# Side-chain replacements in a minibinder against the whiE ABM domain

The target is the ABM domain of the 42.8 kDa protein in the whiE locus of Streptomyces coelicolor.

Target sequence: VRVVLMLDVHDGMQQEFLDAYERIRDRVAAVPGHVSDQLCQSLENPTQWLLTSEWESAAPFLAWVNSDEHLDTVEPLATCVRDTHSLRYSVL

Starting binder: MSAANFKSPEEALAAYIRVLRVYEIFRDIAERRKAAGKEPDPWLEAALPRFRIVLQKIADVYRAMQ

Predicted structure:
């Protein structure tokens, strides 16, 4: 499963958002069933970001999303973000 | 760790305030998306009731410490 999270980061909070991501990325990478992630910033609009991740299947991803540990990782990112939209894809 | 692991009522209150701030941010995003005519985000719509459950659990633990 590939998850794509489209984010709109507050003007002036781009470094804070990047710093928050850097603080949590190793913790997320250790989650069972997590394969990889990438943080991307739009070349056309610097407030537009993508956080894309791959999971072995939907089950470990849903277990992670529903966990208390997930809430702890979301908190530092949430304060930087004006909008969020998530998409999920099967990996063929 | 669950909210039930707080060592003191002060720790429970601090956790409640942190979770409440995150809940309010996401609630406001969901409201702005609706006002702008954007589609509801499935993750965000599912997450909001989960935050409310977490807030209630922390409040219950806090009251039990009183």
């Amino acid at each position: 499963v590939r998850v794509v999270l489209m984010l709109d980061v507050h003007d002036g909070m781009q470094q804070e958002f990047l710093d928050a991501y850097e603080r949590i990325r190793d913790r997320v990478a250790a989650v069972p069933g997590h394969v990889s992630d990438q943080l991307c910033q739009s070349l056309e609009n610097p407030t537009q970001w993508l956080l894309t991740s791959e999971w072995e299947s939907a089950a470990p991803f849903l277990a992670w999303v529903n966990s208390d540990e997930h809430l702890d990782t979301v908190e530092p990112l949430a304060t930087c973000v004006r909008d969020t939209h998530s998409l999920r894809y099967s990996v063929l | 760790m669950s909210a039930a692991n707080f060592k003191s009522p002060e720790e429970a209150l601090a956790a409640y305030i942190r979770v409440l701030r995150v809940y309010e941010i996401f609630r406001d995003i969901a409201e702005r998306r609706k006002a702008a005519g954007k589609e509801p985000d499935p993750w965000l719509e599912a997450a909001l009731p989960r935050f409310r459950i977490v807030l209630q659990k922390i409040a219950d633990v806090y009251r039990a410490m009183q």

All structures and outcomes here are computed, so every change in binding is a prediction rather than a measurement.

## Round 1: R21S/R33Q

With R21S/R33Q in the binder's first helix, predicted binding is weaker, and the starting design remains the baseline. R21 only grazes target T79, whereas R33 makes a salt bridge with target D83 and a hydrogen bond to H85. The variant cannot be placed reliably, and neither replacement can be blamed alone.

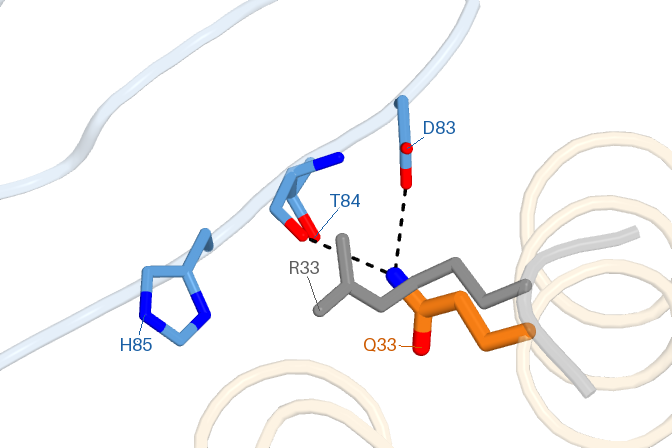
R33Q beside target D83, T84 and H85, with the old side chain gray, the new one orange and target residues blue. Here and below, any dashes link polar atoms that lie close in one sampled model; the text counts only contacts that most of the models share.

## Round 2: A3V

A3V is predicted to be harmless but no help, and is not kept. Neither alanine nor valine holds a steady target contact from this spot in the binder's N-terminal loop.

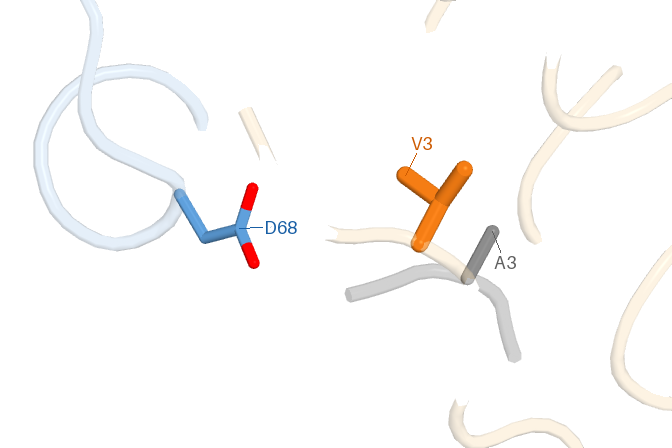
A3V with target D68.

## Round 3: W43Y

W43Y comes out ahead in the prediction and becomes the baseline. In the binder's second helix, tryptophan rests against target H70. Tyrosine keeps that contact, reaches target L5 and V65, and hydrogen-bonds to H70 and, through the backbone, to S86. A slimmer ring with a hydroxyl seems to suit this partly greasy, partly polar site.

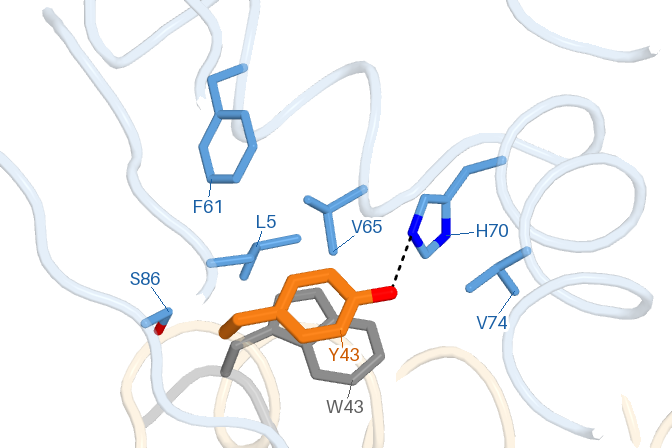
W43Y among target L5, F61, V65, H70, V74 and S86.

## Round 4: R18N

R18N is predicted to be very harmful and is dropped. From the first helix, arginine lies against target E75 and forms a salt bridge with it. Asparagine is short and neutral, so losing that pairing plausibly explains why the variant finds no convincing binding mode.

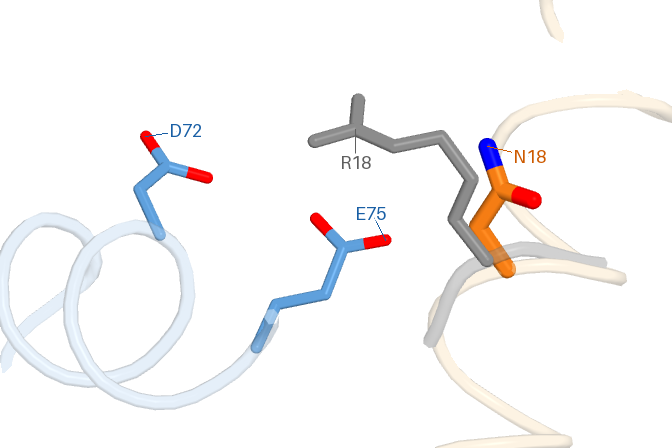
R18N overlaid on the earlier design's pose, with target D72 and E75.

## Round 5: M1R/R21S

M1R/R21S falls far behind in the prediction, so the baseline stands. Binder M1 has a backbone hydrogen bond to target D72, while arginine merely skims D68, E69 and D72. Serine gives up R21's packing on target T79, and binder F51 loses target H70. R21S is shared with round 1, which makes it a suspect, though neither round isolates it.

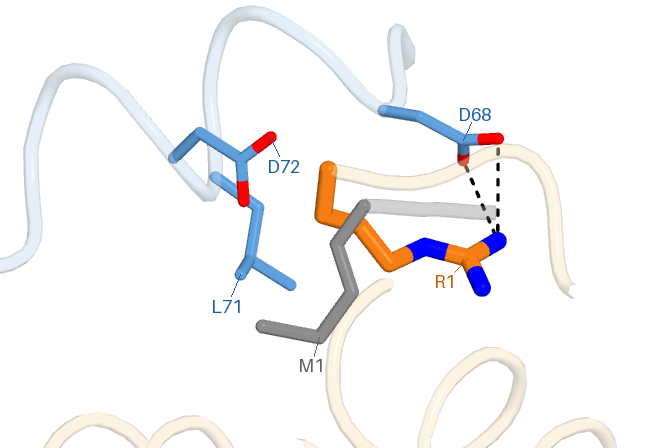
M1R near target D68, L71 and D72.

## Round 6: I25F

After I25F, predicted binding is much weaker, and isoleucine stays. This first-helix residue sits against A78 and T79 on a target helix. The variant has no dependable placement, perhaps because a rigid aromatic ring is too bulky where the helices meet.

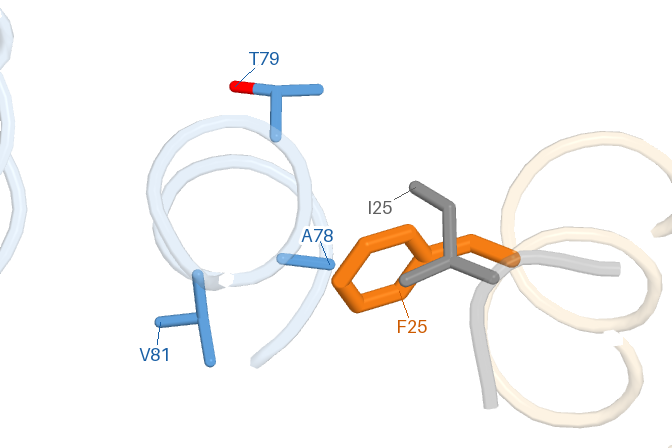
I25F with target A78, T79 and V81.

## Round 7: F26V

F26V is predicted to be harmful and is set aside. Phenylalanine reaches from the first helix to target V74 and A78, but valine makes no lasting contact, probably being too short. Binder Y43 also shifts, trading target L5 for F61 and R88.

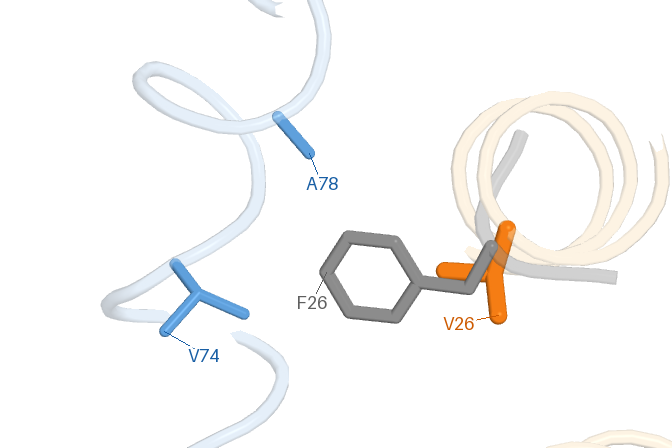
F26V opposite target V74 and A78.

## Round 8: D41L/V54W

The pair D41L/V54W comes out far behind in the prediction and is discarded. D41, in the loop between the binder's helices, hydrogen-bonds to target S86, and V54 in the second helix touches target L71. Leucine's side chain cannot hydrogen-bond and tryptophan may crowd its site, but without a trustworthy complex either could be responsible.

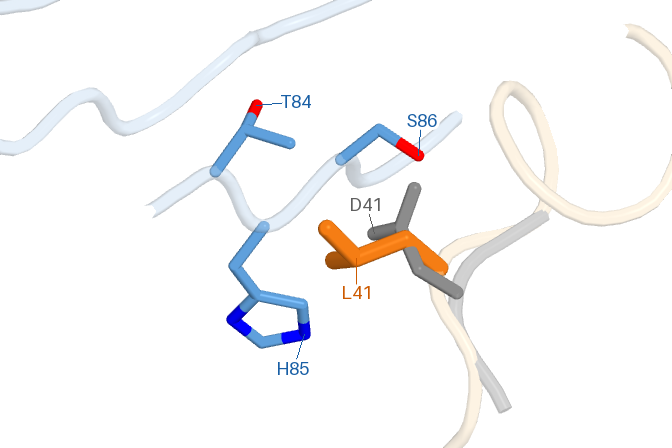
D41L superposed on the earlier design's pose, with target T84, H85 and S86.

## Round 9: A3V/R50P

Predicted binding is stronger with A3V/R50P, and both replacements enter the baseline. Position 3 still has no steady partner. In the second helix, R50 hydrogen-bonds to the backbone of target N66 and pairs with D68, whereas proline retains only the packing on N66. Since A3V alone changed little on an earlier baseline, R50P is the likelier contributor. The contacts do not explain the gain, and proline usually strains a helix.

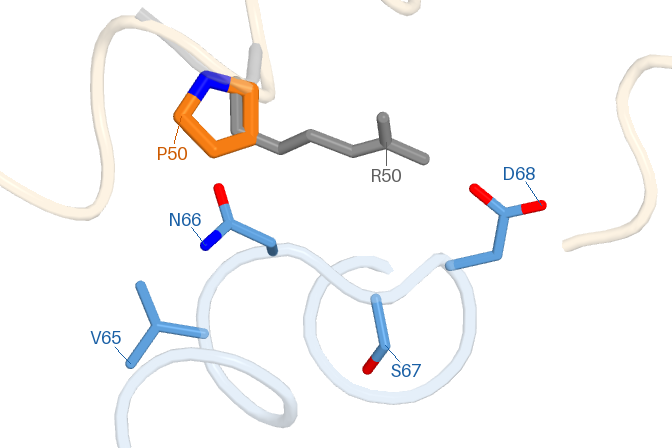
R50P alongside target V65, N66, S67 and D68.

## Round 10: D41N

D41N makes predicted binding far weaker, so aspartate is retained. It lies against H85 and S86 on a target strand, hydrogen-bonding to both the backbone and side chain of S86. Asparagine is almost the same size yet yields no reliable complex, suggesting that the charge or the paired acceptor oxygens matter.

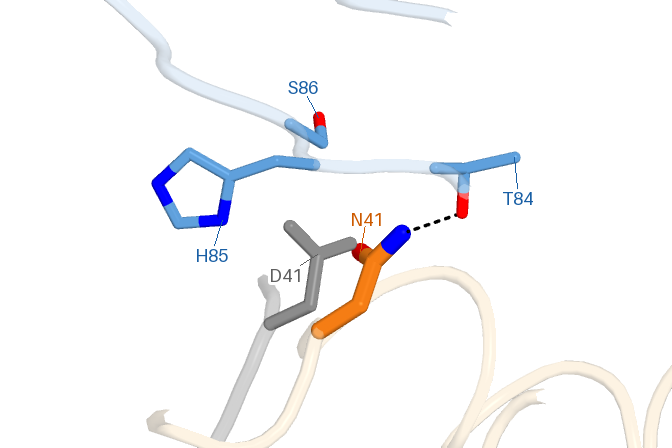
D41N beside target T84, H85 and S86.

## Round 11: R21E/R32L

Together, R21E/R32L are predicted to be very harmful, and neither is kept. In the baseline, R21 leans on target T79 and R32 hydrogen-bonds to the backbone of target R82. The variant's position is uncertain. Glutamate might be repelled by nearby target E75, but its effect cannot be separated from the leucine's.

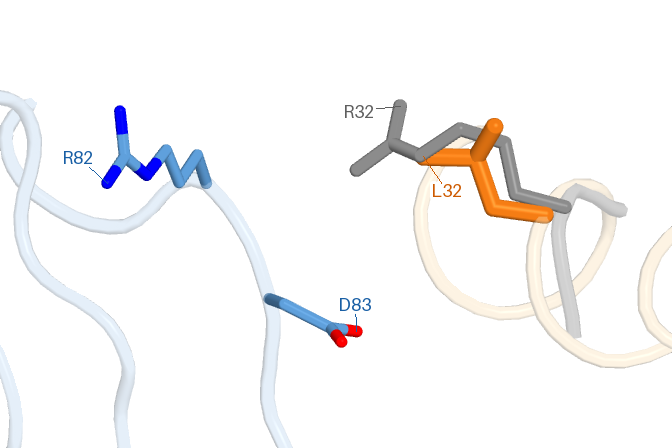
R32L overlaid on the earlier design's pose, with target R82 and D83.

## Round 12: I17K

I17K is predicted to be helpful and joins the baseline. Neither side chain at this first-helix position steadily touches the target, and binder F26 loses target V74, so contacts offer no explanation. Added positive charge may complement the acidic target helix at a distance.

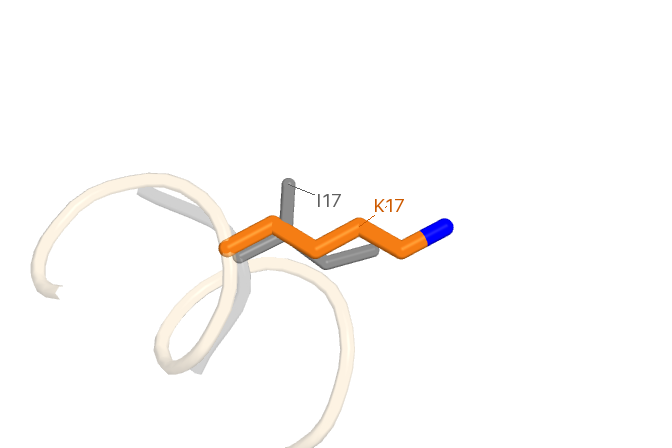
I17K, with no target residue close enough to draw.

## Round 13: A46E

A46E comes out behind in the prediction, leaving the baseline unchanged. Alanine, in the second helix, just brushes target L62 and V65. Glutamate packs against L62 and gains a salt bridge with target R88. Stripping water from a carboxylate beside hydrophobic residues may cost more than that bridge returns.

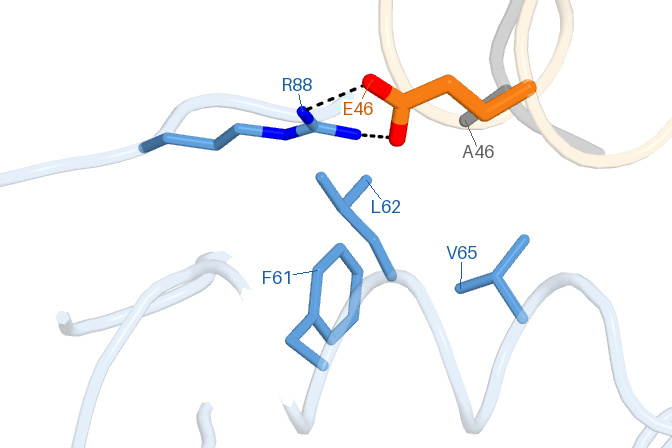
A46E among target F61, L62, V65 and R88.

## Round 14: F51G

With F51G, predicted binding is stronger, and glycine is carried forward. Phenylalanine in the second helix presses on target L71, which glycine hardly reaches. Elsewhere, binder V22 gains L71, and binder M1 and V19 gain target D72. Removing the ring may let the first helix settle more closely against the target.

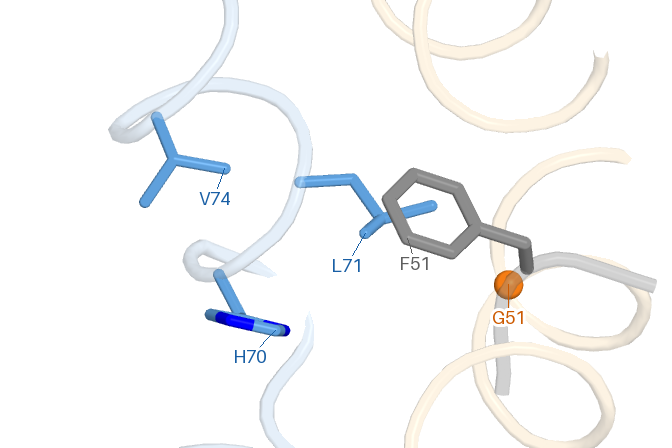
F51G with target H70, L71 and V74.

## Round 15: V19E

The replacement V19E is predicted to be harmful and is not adopted. Valine in the first helix contacts target L71 and D72, while glutamate holds only L71. Binder R18 also loses its packing on target E75, and binder V22 on target A78. Repulsion from D72 is a likely cause.

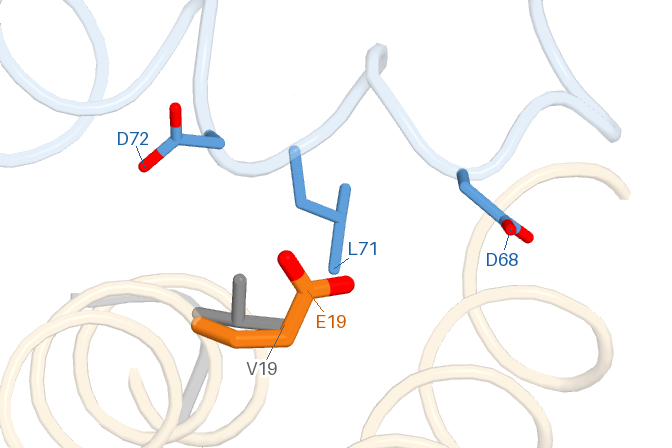
V19E near target D68, L71 and D72.

## Round 16: R32S

R32S leaves predicted binding about the same, and the baseline keeps arginine. Serine loses the hydrogen bond to the backbone of target R82, while its first-helix neighbour R33 gains a salt bridge with target D83. The two changes may offset each other.

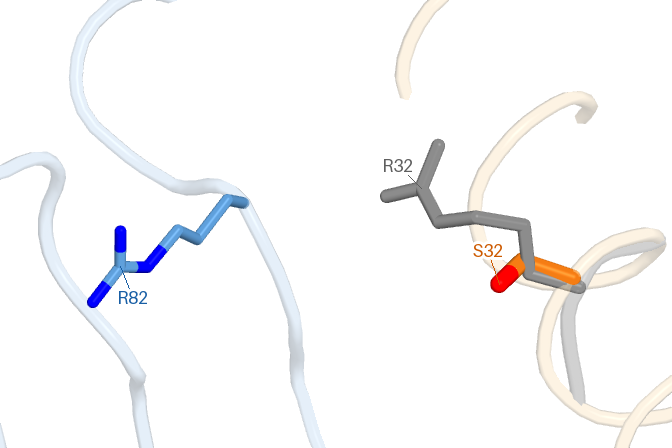
R32S beside target R82.

## Round 17: V22A/P50N

V22A/P50N comes out roughly level in the prediction and is not carried forward. Alanine keeps valine's contacts with target L71 and E75 but loses A78. Asparagine keeps proline's contact with target N66 and adds hydrogen bonds to the backbone of V65, N66 and S67. A loss and a gain may cancel, or both may matter little.

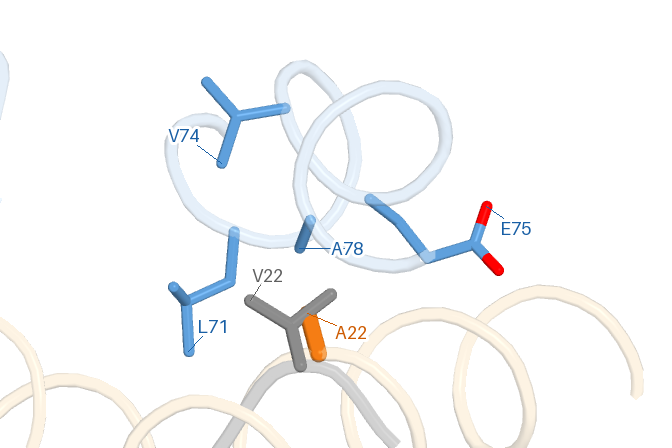
V22A with target L71, V74, E75 and A78.

## Round 18: D41H

For D41H, predicted binding is weaker, and the baseline holds. Histidine packs along target T84, H85 and S86 and hydrogen-bonds to their backbone, but lacks aspartate's bond to the S86 side chain. Hydrogen bonds from binder R33 to target H85 and binder Y43 to target S86 also disappear. The larger ring appears to disturb the surrounding network.

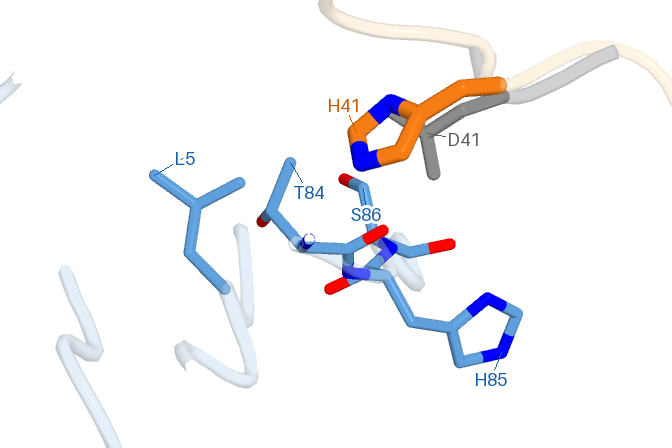
D41H among target L5, T84, H85 and S86.

## What the target wants from a binder

The best design overall is the baseline from round 14. It carries A3V/I17K/W43Y/R50P/F51G and comes out far ahead of the start in the prediction, with a confidently modelled interface.

Final binder: MSVANFKSPEEALAAYKRVLRVYEIFRDIAERRKAAGKEPDPYLEAALPPGRIVLQKIADVYRAMQ

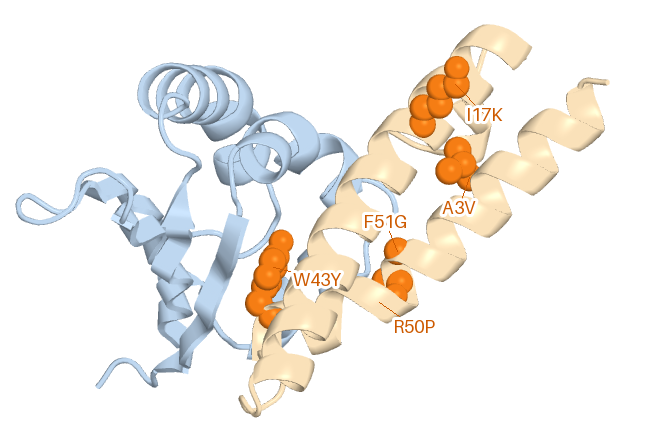
The whole final complex, with the target pale blue, the binder pale orange and side chains that differ from the start as orange spheres.

Along the target's helical face from L71 to T79, the predictions favor positive charge around a hydrophobic core. In the final model, binder R18 pairs with target D72 and binder R21 with target E75, although R21 is only ever replaced alongside another residue. Binder V19, V22, I25 and F26 supply the packing, and size matters: isoleucine is preferred to phenylalanine at 25, but phenylalanine to valine at 26.

At the target strand around H85 and S86, the predictions favor aspartate at binder position 41, with tyrosine at 43 linking that strand to target H70. They also prefer glycine to phenylalanine at 51 and lysine to isoleucine at 17. Position 32 tolerates serine, and position 50 does not appear to need arginine.

They argue against shortening R18, replacing D41 even with asparagine, adding bulk at 25, or placing glutamate at 19 or 46. An extra contact alone is no assurance of stronger predicted binding.